Biochemist: The target is 2-amino-4-hydroxy-6-hydroxymethyldihydropteridine diphosphokinase from a Pseudomonadota bacterium.

Its sequence is: MARIYIGVGSNIDREHNIASGVAALKNRFGDLIISSIYANAPVGFEGDDFYNLVVGFDNDSGANGIVDALKTIESAHGRKHTEAKYSSRRLDLDLLTYGSQVAHNNKFSIPREDILKYAFVLKPLAEIAPDTQHPVLGATYRALWADFSDKEPILRDVSDRFDFAHFDPKSPSVIVEHKVSGTV

The starting minibinder is: QRSEFRRRLRELLDGDGNFDDFLRIIREFAEAAASGNSGNEAYFSPEERRLLRQALRRFRRQERQERRQ

In silico complex, binder last:
């Protein structure tokens, strides 16, 4: 049994696709730890802000099994063919970590480098896993965030638009609620 | 091997290296260490981790400036 963290993002029909993606993750993996949801400007193209969050759960399927499940959920949300790295995305699900494993292959890279590169990954991760150590650096995500944060644009918290406990994919007007572990 | 890591990191900090160079160095040495450190939480010494945090801050700041300009 390992603790897994997943990066979640969307910039097309964001409220629905994030709510639907989180519901699919909950249906597939059970109870989730869910960060605040942040709006941030897209990198490398024009478009609506991305909404980003991190979710955590426990599982023992292995990193390959997790990635396969994430691809299935992404496909169900109409992922575009031949997308550029920073193009518009209905739903983007990224394996960030699988316990303390370090691995790089053609399917995944863990710990994912985005953790160290982007506030929209590190901030929500540090929010729900403040005392967890980065598998390679050994520093806690709280400490990494403290070192990171002083010059970044403020990410806007848009969590009040969501109610994950009451999401119904046939009636997307229900606001999906999120959970936050402790103060940040 | 450890002395090679410290040498490359210091050279990167003293030169014109960028964030991608920093991430590559970390990945190379962490992957080599991981095969012998299964279940071990510390791939780098406390001194090495302090240097890594310093370098991470510098290169992340540089990366942000390049993207915004």
């Amino acid at each position: 049994m390992a603790r897994i963290y997943i990066g979640v993002g969307s910039n097309i029909d964001r409220e629905h696709n994030i709510a639907s993606g989180v519901a699919a993750l909950k249906n597939r993996f059970g109870d989730l730890i869910i960060s605040s949801i942040y709006a941030n400007a897209p990198v490398g193209f024009e478009g609506d802000d991305f909404y980003n969050l991190v979710v955590g759960f426990d599982n023992d399927s292995g990193a390959n099994g997790i990635v396969d499940a994430l691809k299935t959920i992404e496909s169900a949300h109409g992922r575009k063919h031949t997308e550029a790295k920073y193009s518009s995305r209905r739903l983007d699900l990224d394996l960030l970590t699988y316990g303390s494993q370090v691995a790089h292959n053609n399917k995944f890279s863990i710990p994912r480098e985005d953790i160290l590169k982007y506030a929209f990954v590190l901030k929500p991760l540090a929010e729900i896993a403040p005392d967890t150590q980065h598998p390679v650096l050994g520093a806690t995500y709280r400490a990494l965030w403290a070192d990171f944060s002083d010059k970044e644009p403020i990410l806007r918290d848009v969590s009040d638009r969501f109610d994950f406990a009451h999401f119904d994919p046939k009636s997307p007007s229900v606001i999906v609620e999120h959970k936050v572990s402790g103060t940040v | 091997q450890r002395s090679e890591f410290r040498r490359r990191l210091r050279e990167l900090l003293d030169g014109d290296g960028n964030f991608d160079d920093f991430l590559r160095i970390i990945r190379e040495f962490a992957e080599a260490a991981a095969s012998g450190n299964s279940g071990n939480e510390a791939y780098f010494s406390p001194e090495e981790r302090r240097l890594l945090r310093q370098a991470l801050r510098r290169f992340r700041r540089q990366e942000r400036q390049e993207r915004r300009q």

Structural biologist: Every structure and outcome here comes from computational prediction, not measurement.

Biochemist: The first trial changes binder Ala30 to Gln. How does that alter the interaction?

Structural biologist: Ala30, on helix 2, rests against target Val136. The edit enhances the predicted interaction and sets a new baseline. The binder shifts, and Gln30 meets target Val102, Ala103 and Pro111, hydrogen bonding to Ser109 and the backbones of Ala103, Ile110 and Pro111. Binder Phe29, Ala33 and Ala34 also gain contacts. Glutamine's amide probably satisfies polar groups that alanine cannot.

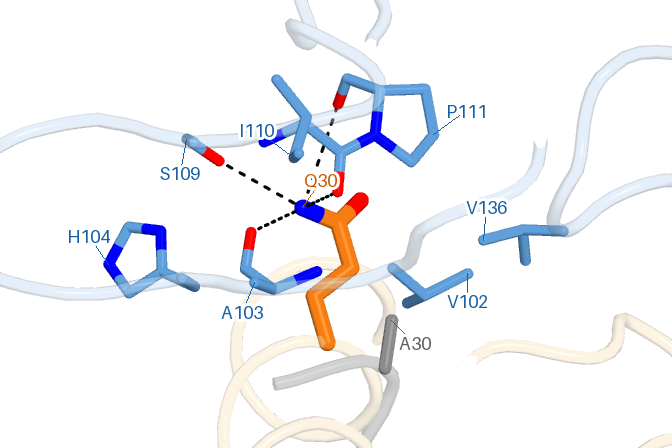
Ala30 to Gln, with the old binder overlaid on the new pose, shows the old side chain in gray, the new in orange, and target residues including Val102, Ser109 and Pro111 in blue. Only one of the repeated predictions is pictured each time, with dashes for its possible hydrogen bonds; a bond that most other predictions lack is treated as absent in the text.

Biochemist: True or false: changing binder Arg49 to Gln would boost affinity.

Structural biologist: Arg49, on helix 3, lies against target Leu137 and Gly138. True, predicted affinity rises, and the edit is kept. Gln49 still touches Leu137. A shorter, neutral side chain may suit this uncharged patch, though the contacts don't explain the gain.

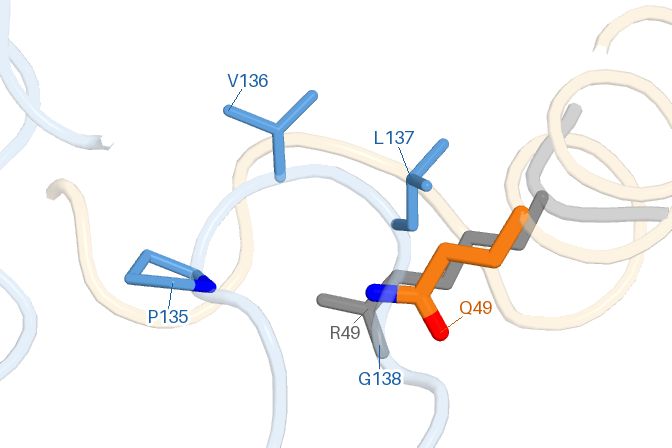
Arg49 to Gln is shown beside target Leu137 and Gly138.

Biochemist: With Leu23 to Pro, is the binder stronger or weaker than the baseline?

Structural biologist: Leu23, on helix 2, leans on target Glu113 and Lys117. Much weaker, by prediction. No reliable bound arrangement emerges, probably because proline lacks the backbone hydrogen the helix needs.

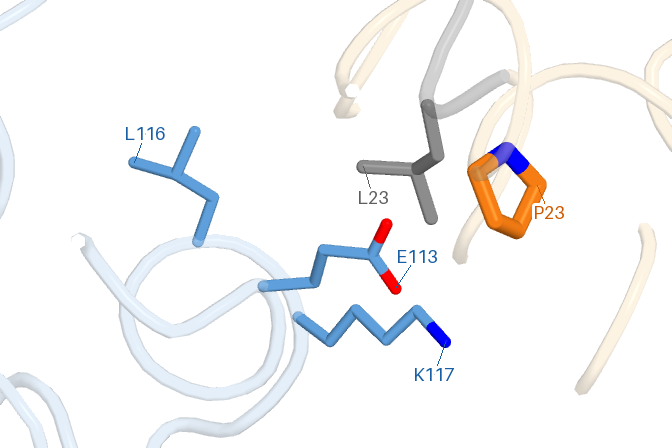
Leu23 to Pro appears with target Glu113, Leu116 and Lys117.

Biochemist: Should binder Leu56 to Val be considered a downgrade?

Structural biologist: Leu56, on helix 3, sits against target Leu116. Yes, a predicted downgrade. Valine only grazes target Leu116 and Leu137, while binder Gln30 loses its hydrogen bond to target Ala103 and its packing against Pro111. Valine seems too short to seat the binder as well.

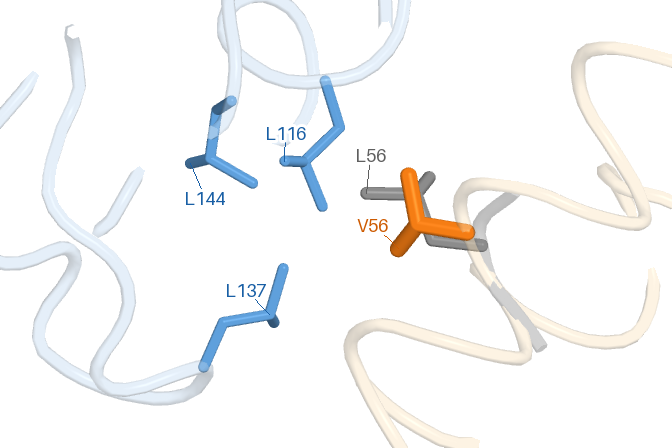
Leu56 to Val is drawn with target Leu116, Leu137 and Leu144.

Biochemist: How do the binder edits Phe44 to Met, Leu52 to Gln, Arg53 to Asp and Leu56 to Ile together alter the interaction?

Structural biologist: Phe44, in a loop, touches target Val136. On helix 3, Leu52 meets target Leu137, Arg53 bonds to that residue's backbone and touches target Ala139, and Leu56 meets target Leu116. The modelled interaction is greatly diminished, with no dependable placement. Altered hydrophobic packing and the charge reversal could both contribute.

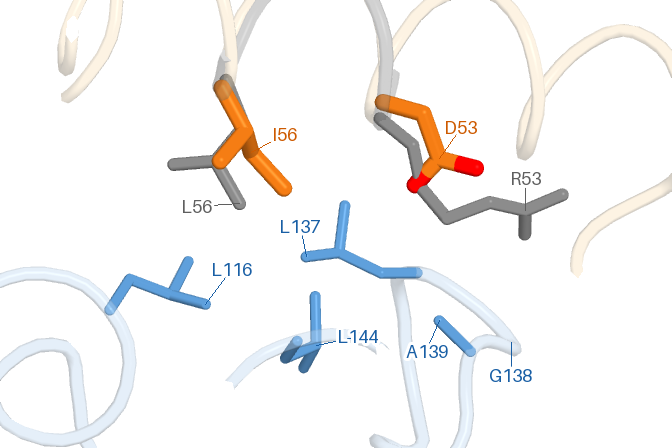
Leu56 to Ile and Arg53 to Asp are overlaid on the baseline pose near target Leu116, Leu137 and Ala139.

Biochemist: True or false: combining binder Phe22 to Asp, Leu23 to Phe, Gln30 to Thr and Arg53 to Gln would raise affinity.

Structural biologist: Phe22, on helix 2, brushes target Leu116, and Leu23 meets target Glu113 and Lys117. Gln30 holds its hydrogen bond network, and Arg53 bonds to target Leu137. False; predicted affinity falls sharply. The binder finds no convincing position, perhaps because threonine cannot span the network and aspartate puts charge in a hydrophobic spot, but no single edit can be blamed.

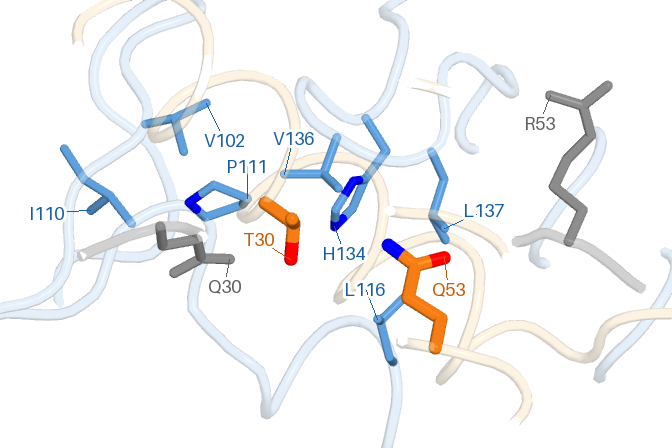
Gln30 to Thr and Arg53 to Gln are overlaid on the baseline pose near target Ile110, Pro111 and Leu137.

Biochemist: Is a binder with Leu23 to Gly, Phe29 to Tyr, Glu31 to Gln and Gln49 to Arg stronger or weaker?

Structural biologist: On helix 2, Leu23 contacts target Glu113 and Lys117, Phe29 target Val102 and Val136, and Glu31 target His104. Gln49 touches target Leu137. Far weaker, as computed. Gly23 and Tyr29 only skim the target, Gln31 keeps its contact, and Arg49 regains target Gly138. Binder Gln30 and Arg53 lose some contacts too. Looser packing along helix 2 is a plausible cause, along with undoing the earlier gain at position 49.

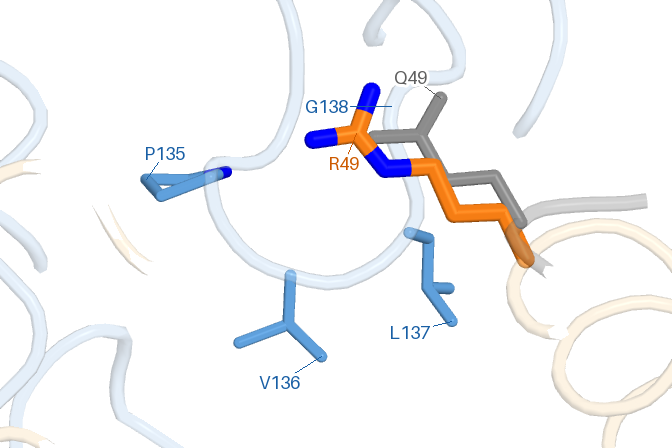
Gln49 to Arg is shown near target Leu137 and Gly138.

Biochemist: Would binder Glu31 to His count as a downgrade?

Structural biologist: Glu31 lies against target His104. No, essentially a lateral move in the prediction, so the baseline stays. His31 keeps that contact and adds a hydrogen bond to the His104 backbone, which may merely replace one with water.

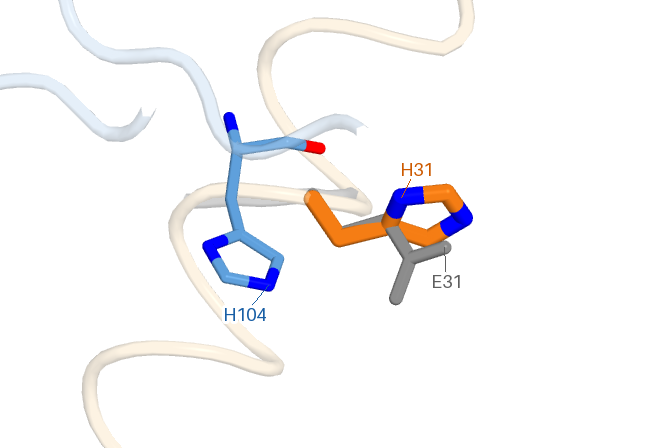
Glu31 to His appears beside target His104.

Biochemist: What does binder Arg60 to Ile do to the interaction?

Structural biologist: Arg60, on helix 3, hydrogen bonds to the backbone of target Leu116 and lies against target Phe148. The predicted interaction is severely diminished, and the binder's placement becomes uncertain. Isoleucine's side chain has neither the reach nor a hydrogen bond donor, which likely explains the loss.

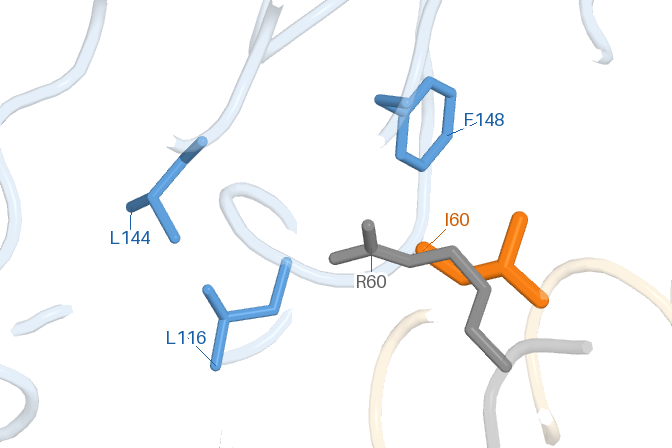
Arg60 to Ile is drawn with target Leu116, Leu144 and Phe148.

Biochemist: True or false: binder Arg53 to Asp alone would boost affinity.

Structural biologist: Arg53 bonds to the backbone of target Leu137 and rests on target Ala139. False; expected affinity drops steeply. Asp53 scarcely reaches Ala139, and binder Gln49 loses target Leu137. A short carboxylate presumably cannot replace arginine as a donor to a backbone carbonyl.

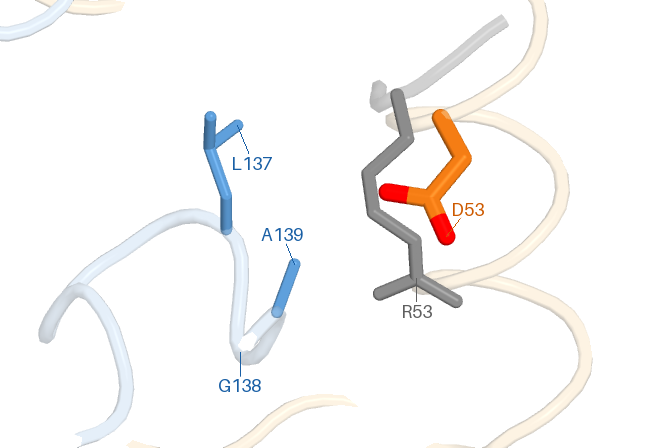
Arg53 to Asp is shown with target Leu137, Gly138 and Ala139.

Biochemist: Does Phe19 to Leu make the binder stronger or weaker?

Structural biologist: Phe19, on helix 2, rests against target Lys117. Neither; it is predicted to be about on par, and the baseline keeps phenylalanine. Leu19 makes no consistent target contact, suggesting that the ring's packing adds little.

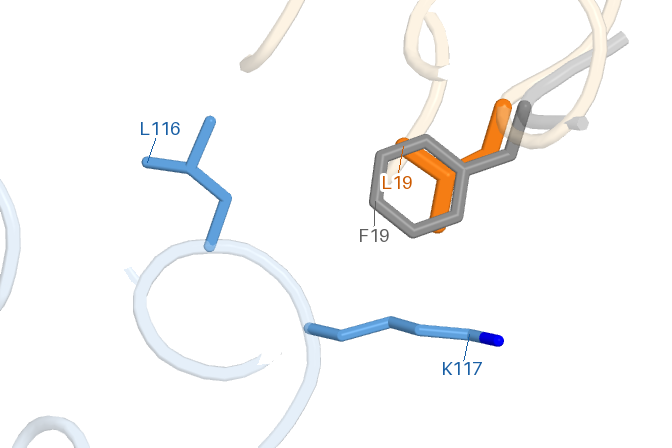
Phe19 to Leu appears near target Leu116 and Lys117.

Biochemist: Is the binder with Arg24 to Ala, Ala33 to Val, Ala34 to Asp and Asn37 to Gln a downgrade?

Structural biologist: On helix 2, Ala33 touches target Val102 and Ala34 target Ala103. Arg24 on that helix and Asn37 in a loop have no lasting target contact. No, a predicted upgrade, and all four edits enter the baseline. Val33 and Asp34 keep those partners, and Asp34 adds hydrogen bonds to target Asn105 and the His104 backbone. Ala24 and Gln37 remain unengaged, while Phe29 loses target Val102 and Gln30 stops packing against target Ala103. The new bonds may drive the gain, but no trial isolates them.

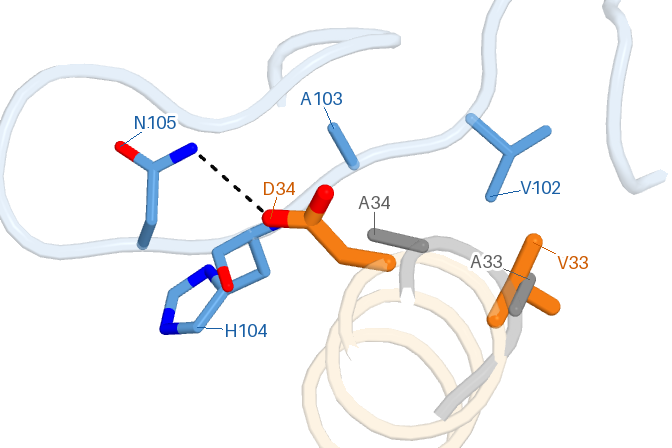
Ala34 to Asp and Ala33 to Val are drawn along target Val102 through Asn105.

Biochemist: How does the interaction change with binder Glu31 to Gln, Asp34 to Val, Leu56 to Val and Arg61 to His?

Structural biologist: Glu31 touches target His104, Asp34 bonds to target His104 and Asn105, Leu56 meets target Leu116, and Arg61, on helix 3, grazes target Ser149. The computed interaction is greatly diminished, with no trustworthy docking. Losing the Asp34 bonds may compound the cost already seen for Val56.

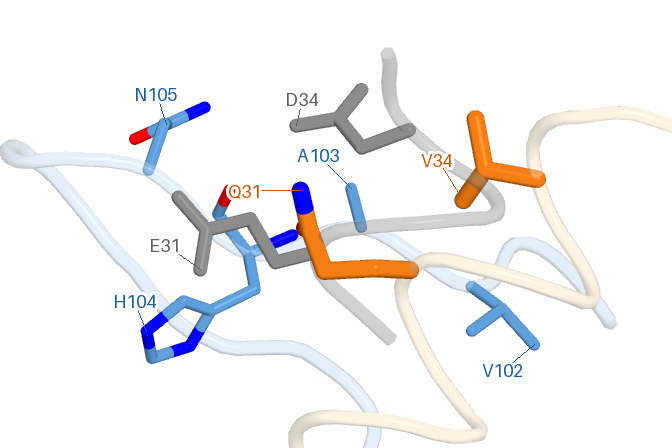
Asp34 to Val and Glu31 to Gln appear with target Ala103, His104 and Asn105.

Biochemist: True or false: binder Leu23 to Phe, Arg27 to Leu, Phe29 to Leu and Arg64 to His would together raise affinity.

Structural biologist: Leu23 meets target Glu113 and Lys117, and Phe29 target Val136. Arg27, on helix 2, touches target His104 and forms a salt bridge with target Glu113, as Arg64, on helix 3, does with target Asp150. False; predicted affinity plunges, and no clear binding mode remains. Removing both salt bridges is a plausible cause, though the packing edits could matter too.

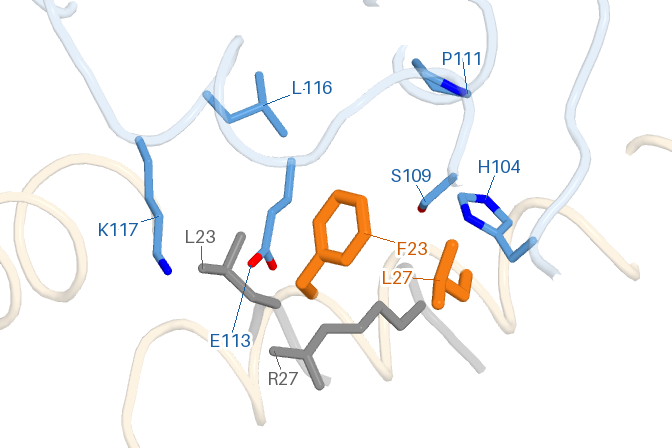
Leu23 to Phe and Arg27 to Leu are shown near target His104, Glu113 and Lys117.

Biochemist: Is the Phe19 to Tyr binder stronger or weaker than the baseline?

Structural biologist: Phe19 still leans on target Lys117. Much weaker, by prediction. Tyr19 keeps that contact and even hydrogen bonds to the backbone of target Leu116, so the contacts don't explain the drop. Since leucine is tolerated in the earlier baseline, the hydroxyl's added length or polarity may be responsible.

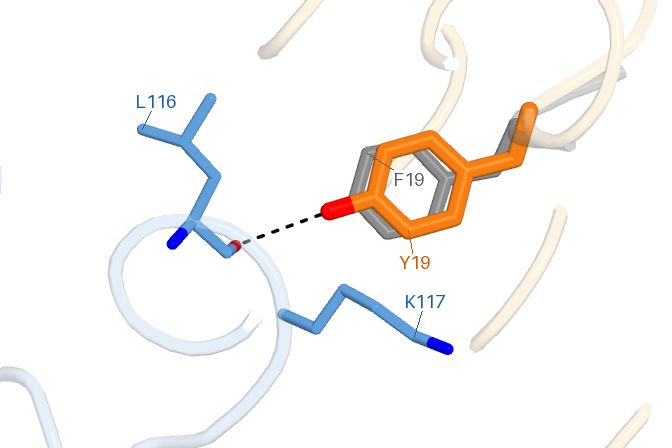
Phe19 to Tyr is drawn beside target Leu116 and Lys117.

Biochemist: Which design is best overall?

Structural biologist: The one carrying Arg24 to Ala, Ala30 to Gln, Ala33 to Val, Ala34 to Asp, Asn37 to Gln and Arg49 to Gln. It is predicted to bind far better than the start, with a confidently modelled interface.

Its sequence is: QRSEFRRRLRELLDGDGNFDDFLAIIREFQEAVDSGQSGNEAYFSPEEQRLLRQALRRFRRQERQERRQ

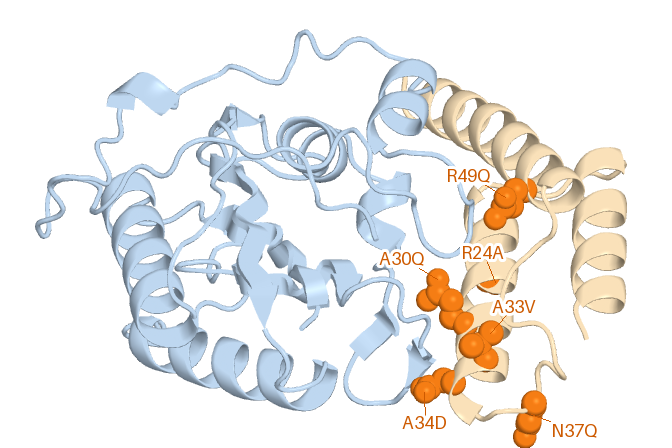
The whole final complex shows the target in pale blue, the binder in pale orange, and side chains that differ from the start as orange spheres.

Biochemist: What does this target want from a binder?

Structural biologist: On helix 2, the predictions favor polar side chains that reach the target's strands: Gln30 for target Ser109 and the nearby backbone, and possibly Asp34 for target His104 and Asn105. On helix 3, they favor long hydrogen bond donors at Arg53 and Arg60, glutamine over arginine at position 49, and leucine's reach at position 56 against target Leu116.

Hydrophobic packing by binder Leu23, Phe29, Phe44 and Leu52 and the salt bridges from Arg27 and Arg64 look worth keeping, though that evidence comes mostly from combined edits. Binder position 31 tolerates histidine, and position 19 leucine. The predictions disfavor proline at 23, tyrosine at 19, aspartate at 53, valine at 56 and isoleucine at 60, and an extra hydrogen bond alone is no guarantee of improvement.